# Side-chain changes in a nanobody against an SRPBCC family protein

The surface that this nanobody covers on its target, an SRPBCC family protein from Streptomycetaceae, spans strands, loops and a helical stretch. Much of it is nonpolar, with polar and charged side chains interspersed. All structures and binding effects described here are computed rather than measured, and may be mistaken.

Target sequence: MTSSRHTLTRSVVLPAAPADVWSAIGDFHGLGDWHPYVPPSTTDAEDDGIRVFTVEGKVVAREKLLAPVLGVEDHAAYTYTVLDPMLPIADYVATLAVRPHAEGSEVVWSARYESTEEAAAQVEAVFGDGTYGTGLAALQAKFG

Starting nanobody: EVQLVESGGGLVQAGGSLRLSCVASGIGANIDYMAWYRQPPGNERDWVATILFKIKAYADSVKGRFTVSRDNAKNTLYLQMNSLEPEDTATYYCWDYLNKIWGQGTLVTVSS

Backbone model:
Amino acid sequence: MTSSRHTLTRSVVLPAAPADVWSAIGDFHGLGDWHPYVPPSTTDAEDDGIRVFTVEGKVVAREKLLAPVLGVEDHAAYTYTVLDPMLPIADYVATLAVRPHAEGSEVVWSARYESTEEAAAQVEAVFGDGTYGTGLAALQAKFG
Amino acid sequence: EVQLVESGGGLVQAGGSLRLSCVASGIGANIDYMAWYRQPPGNERDWVATILFKIKAYADSVKGRFTVSRDNAKNTLYLQMNSLEPEDTATYYCWDYLNKIWGQGTLVTVSS
């Protein structure tokens, strides 16, 4: 079994100021408020840095906020990890960020992780297109 | 205990279609967080498709030809396979991400 480091990135340019975009997406516990395919989360009872996603009474994801990455001026981001991932991956660390762009803002949703090449293809399709891509498309509809 | 039972496999001519079923049963069964894998003769198991609630994703080799769907009333996951090619010949398995179990598999043979 050969595991190596991989990266995942999706991005969109929005015709809105970074602060306006961050106001909509910057709450770690509010992902479900704007992402069309993510249900509302709850906060873990023992760790307020963990968002817990439940569907029909079953926990389907737990994600832990790593120390917030505070931006400089118009840059803002938060970084988190996925606990007990469903896909065969390890050390998955993701960042949701907003930064200035000539036409407004750029939102970048990215991750690094360890996996086999086969699992990386799953991550590109499931997390990349399925989660990051659909969320960013929803932001484009909202702000565009 | 959760059980997964695949069915719908068989012999089909190239260019044909088949629909596979995976029936989930038992306490804790789910069809919301599932995948299809396939194992060609003499090879390792390859990922085919994933469904995570509203998210559906496919391996590049099957995009546009295969579709995953489900019927909540029947607790059944489906794989619709169109435009089948001899390279699609494999035993097809469903995988339950939540319970971490496999089905028994159903054999698909695509002849030229």

At the start, the binder's CDR1 lies against the target's strand residues V55, K58 and V60. CDR2 reaches from target Y37, in a loop, to the helix around target V126, while CDR3 meets the loop bearing target M86 and L87. Framework residues Y37 and W47 of the binder also engage the helix. Below, target residues are always identified as such, and all others belong to the binder.

Round 1. Relative to the starting design, K54->I with Y97->F is predicted to weaken the association greatly. Originally, K54 in CDR2 rests against target Y37, and Y97 in CDR3 against target M86 and L87. Both changes remove polar groups, but the variant cannot be placed reliably, so its contacts offer no explanation.

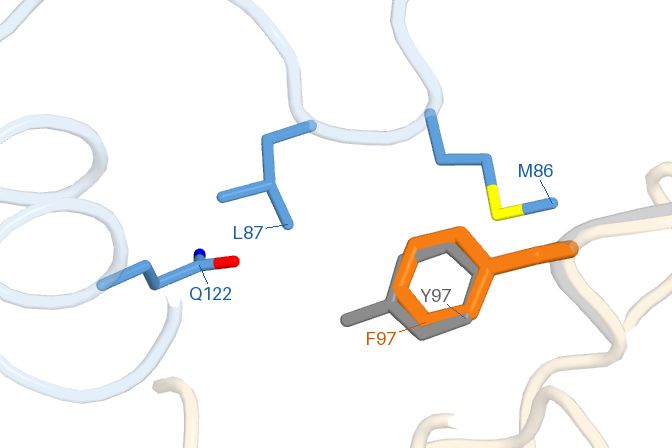
Y97->F, overlaid on the earlier design's pose, with the old side chain gray, the new one orange, and target M86, L87 and Q122 blue. In every panel, a dashed line is a polar contact in that particular model; the text counts only contacts that most of the models share.

Round 2. Y33->R with K56->T is worth a look, because it improves predicted binding. In CDR1, R33 gives up the tyrosine's contact with target V55, retains target V60 and M86, and adds a hydrogen bond to the backbone of target V60. In CDR2, T56 only grazes target G130, where the lysine had no steady partner. The new bond may help, although neither change is tested alone. Both are carried forward in the running best.

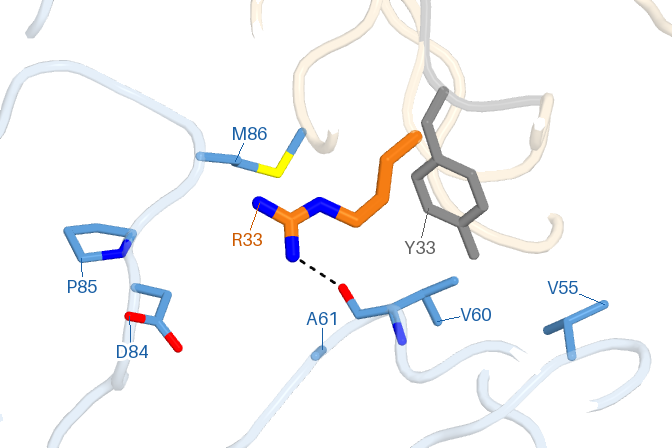
Y33->R beside target V55, V60 and M86.

Round 3. The variant with R33->F and A57->S should bind about as well as the running best. F33 loses the backbone hydrogen bond but reaches target V55. S57 in CDR2 keeps alanine's contacts with target A125 and V126 and bonds to the backbone of the former. Gains and losses may cancel, and neither change is kept.

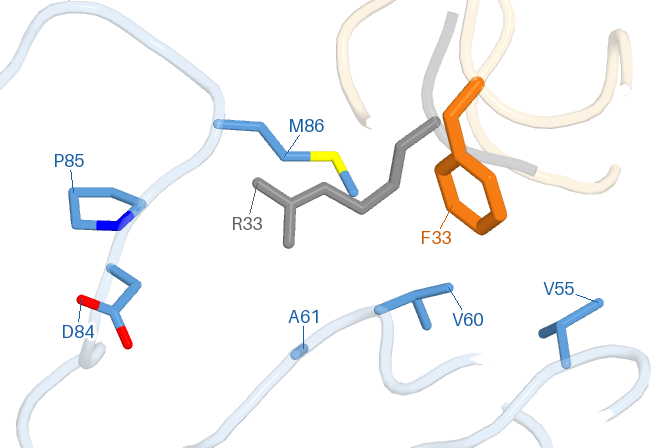
R33->F beside target V55, V60 and M86.

Round 4. Relative to the running best, R33->L with Y97->E greatly weakens the modelled association. L33 still meets target V60 and M86, but its side chain cannot hydrogen-bond. E97 keeps target M86 and loses target L87. A carboxylate may suit this nonpolar patch poorly, though either change could be responsible.

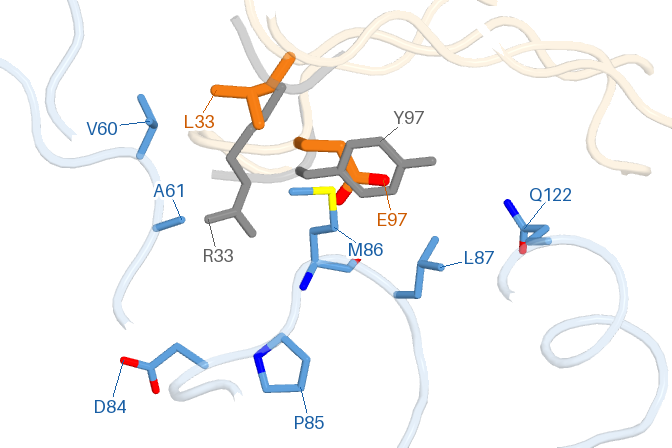
R33->L and Y97->E with target V60, M86 and L87.

Round 5. The CDR3 pair Y97->M and L98->V deserves a look, because it severely impairs predicted binding. V98 contacts target M86, whereas leucine only brushed target V59, but M97 no longer reaches target L87. R33 also loses its backbone bond. Contact with target M86 apparently cannot make up for these losses.

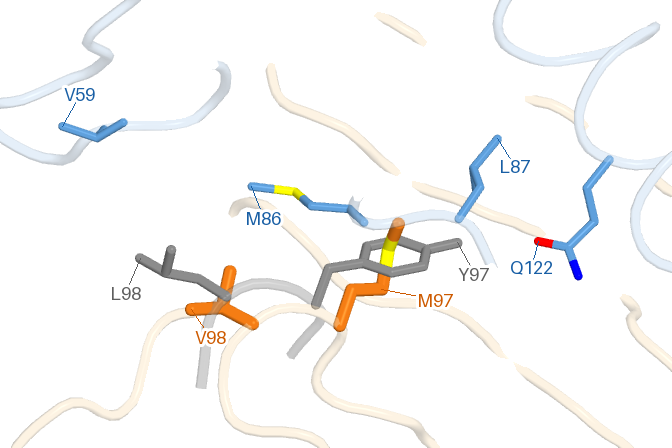
Y97->M and L98->V with target V59, M86 and L87.

Round 6. The variant with R33->F and K54->W is expected to bind far less tightly than the running best. F33 again trades its hydrogen bond for target V55. W54 contacts target Y37 and V38 and bonds to the backbone of target G130, but the main-chain bond between K54 and target Y37 disappears. W47 and T50 lose helix contacts too. Since F33 is tolerated in round 3, the bulky tryptophan is the likelier cause.

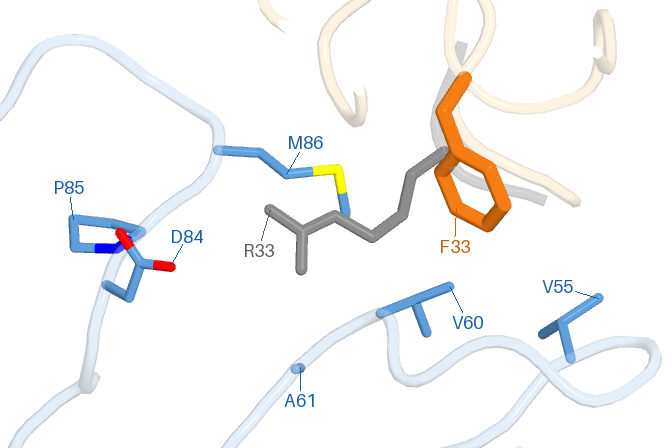
R33->F near target V55, V60 and M86.

Round 7. Compared with the running best, F53->Q with Y97->R greatly weakens the predicted association. In CDR2, F53 had nestled among target P39, F53, V55 and V60, a hydrophobic cluster that probably suits a polar amide poorly, while Y97 had covered target M86 and L87. No dependable binding geometry emerges for the variant, so the cause remains uncertain.

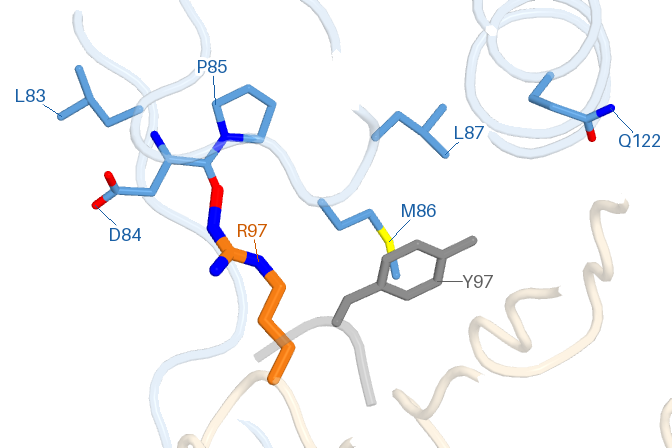
Y97->R with target D84, P85, M86 and L87.

Round 8. R33->L with I55->F merits attention, because it sharply reduces computed binding. In CDR2, F55 keeps target Y37 and G130 and spreads onto target A125, V126 and D129, but leaves target T131. L33 retains only its nonpolar contact with target V60, and F53 loses target P39. The larger ring may displace CDR2, although L33 also appears in the weakened variant of round 4.

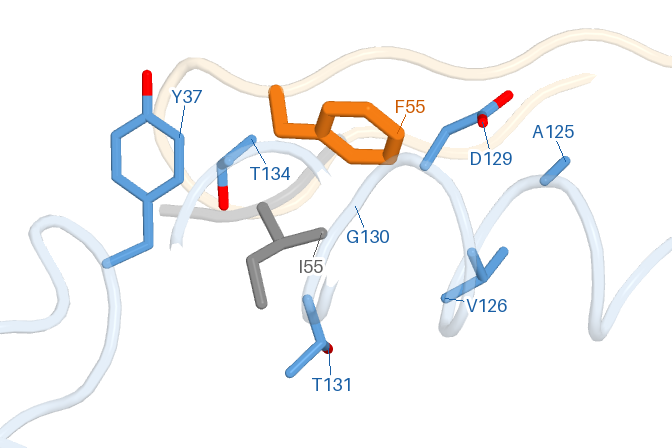
I55->F among target Y37, V126, D129, G130 and T131.

Round 9. The variant with Y97->L and L98->N is predicted to bind much less tightly than the running best. L97 holds target M86 but not target L87, and N98 swaps a marginal contact with target V59 for one with target M86. As in rounds 4 and 5, losing target L87 plausibly contributes.

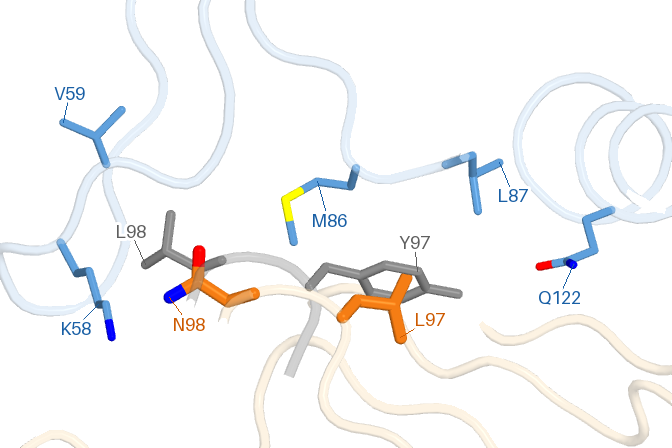
Y97->L and L98->N with target V59, M86 and L87.

Round 10. Relative to the running best, I55->P with K100->F weakens the computed association severely. I55 had lain against target Y37, G130 and T131, whereas K100 in CDR3 only skimmed target P85. Proline could distort the CDR2 backbone, but the modelled complex is too uncertain to show this.

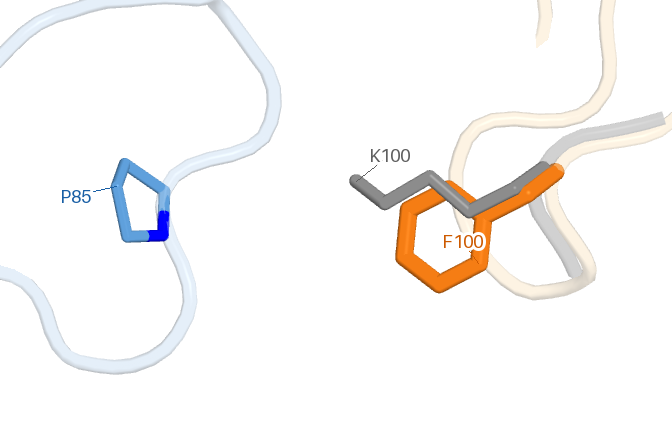
K100->F near target P85, overlaid on the earlier design's pose.

Round 11. D32->Y with A57->G is worth examining, because it improves predicted binding. In CDR1, Y32 keeps the contact with target V55 and both leans on and hydrogen-bonds to target E56. A neutral donor probably suits that acidic neighbour better than aspartate does. G57 largely withdraws from target A125 and V126, while framework K63 gains a salt bridge to target D129. Either change may contribute, and both enter the running best.

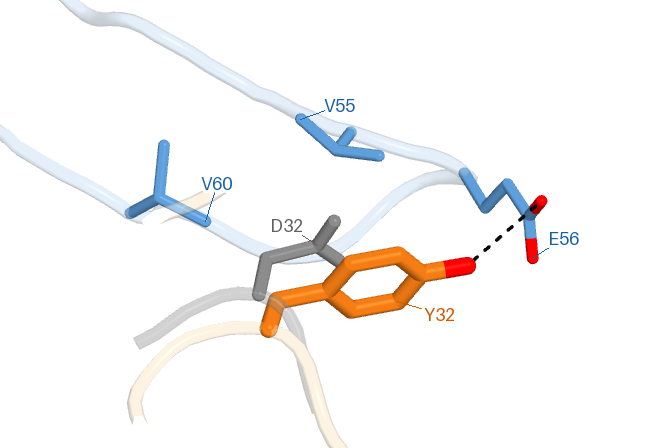
D32->Y beside target V55, E56 and V60.

Round 12. The variant with T50->M and K54->I is expected to bind far less tightly than the running best. In CDR2, M50 adds target Q122 to its contact with target V126, and I54 still meets target Y37. Elsewhere, F53 loses target P39 and I55 loses target T131, hinting at an unfavorable shift of the loop.

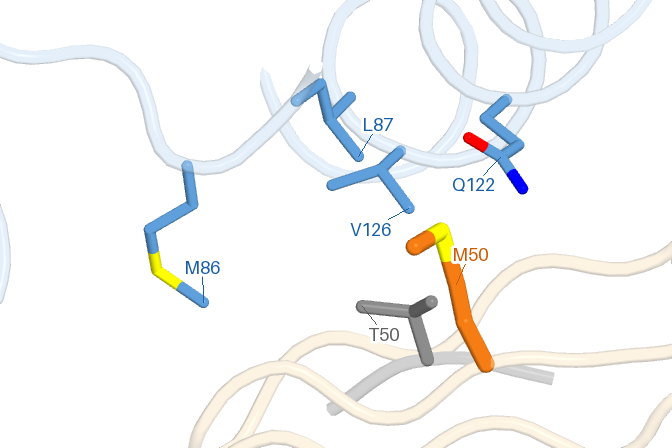
T50->M with target M86, L87, Q122 and V126.

Round 13. Against the running best, K54->I with Y97->W greatly weakens the modelled association. I54 remains on target Y37, while W97 leaves target M86 to cover target L87 and P88. New hydrogen bonds form elsewhere, so the contacts explain the drop poorly. Every variant containing I54 fares badly, which casts suspicion on it without isolating it.

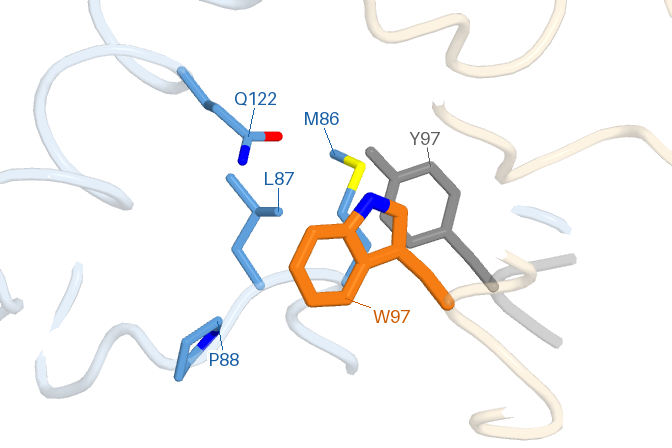
Y97->W beside target M86, L87 and P88.

Round 14. R33->F with G57->S is worth a look, because it leaves predicted binding about where it was. R33 now contacts only target V60, and F33 adds target V55 and M86. S57 closes onto the helix and bonds to the backbone of target A125. Contacts lost by Y32, L52 and I55 may offset these gains, and the running best stands.

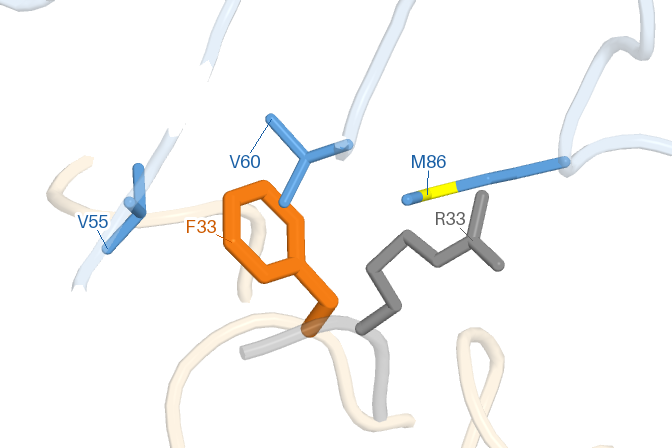
R33->F with target V55, V60 and M86.

Round 15. The variant with F53->M and Y97->K is predicted to bind more tightly than the running best. Flexible M53 leaves target Y37, keeps target P39 and V55, and gains target F53 and V60. K97 lies along target M86, L87 and P88 and bonds to the backbone of target P85. Lysine's aliphatic stem seems to stand in for the ring while its amine adds a polar anchor. The changes cannot be credited separately, and both are carried forward.

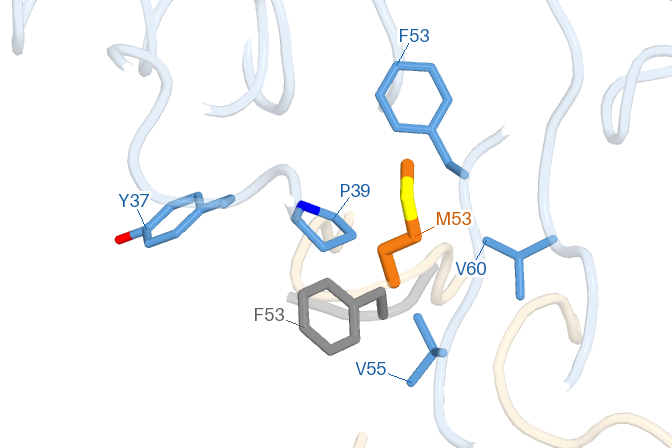
F53->M among target Y37, P39, F53, V55 and V60.

Round 16. Relative to the running best, K54->W with L98->D weakens the predicted association. W54 extends from target Y37 to target P39 and V55. D98 puts a negative charge near target D84, which leucine had merely brushed. R33 and K97 gain salt bridges to that target aspartate, but K97 loses target L87. Repulsion or the added bulk may outweigh the gains, and neither change is kept.

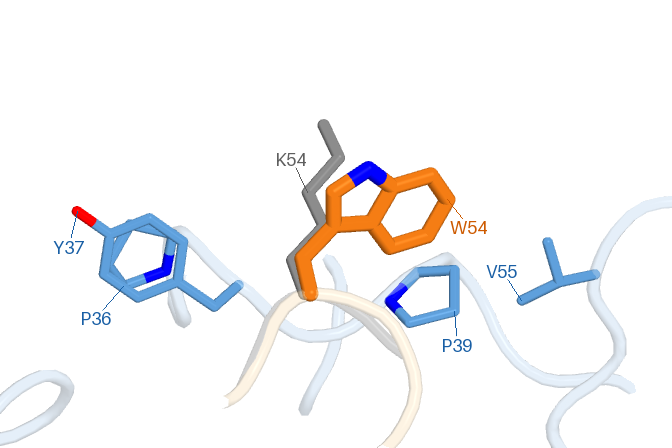
K54->W with target P36, Y37, P39 and V55.

The best design overall is that of round 15, which carries D32->Y, Y33->R, F53->M, K56->T, A57->G and Y97->K. It is predicted to bind far better than the starting nanobody, and its interface is modelled with confidence.

Final sequence: EVQLVESGGGLVQAGGSLRLSCVASGIGANIYRMAWYRQPPGNERDWVATILMKITGYADSVKGRFTVSRDNAKNTLYLQMNSLEPEDTATYYCWDKLNKIWGQGTLVTVSS

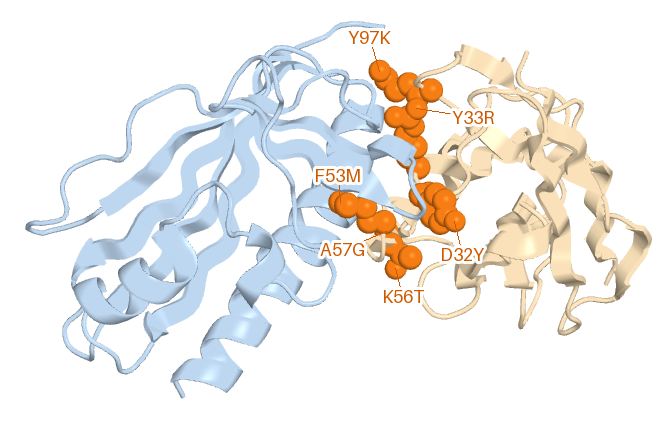
The final complex, with the target pale blue, the binder pale orange, and side chains that differ from the start as orange spheres.

The predictions favor a binder that covers the target's nonpolar patches and forms hydrogen bonds at their edges, although paired changes make each preference an inference. In CDR1, they favor tyrosine over aspartate at 32, beside target E56, and arginine at 33, over target V60. Phenylalanine at 33 does comparably when paired with S57. Position 53 suits a hydrophobic side chain, such as methionine, against target P39 and V55. Position 97 suits one that spans target M86 and L87, as tyrosine and lysine do. The target's helix is held by binder Y37, W47, T50, I55 and K63, while K54 rests on target Y37.

The same predictions argue against isoleucine or tryptophan at 54, proline or phenylalanine at 55, leucine at 33, glutamine at 53, and acidic side chains at 97 or 98. They give no reason to add bulk simply to gain contacts, since larger side chains often reach new target residues while established contacts slip away.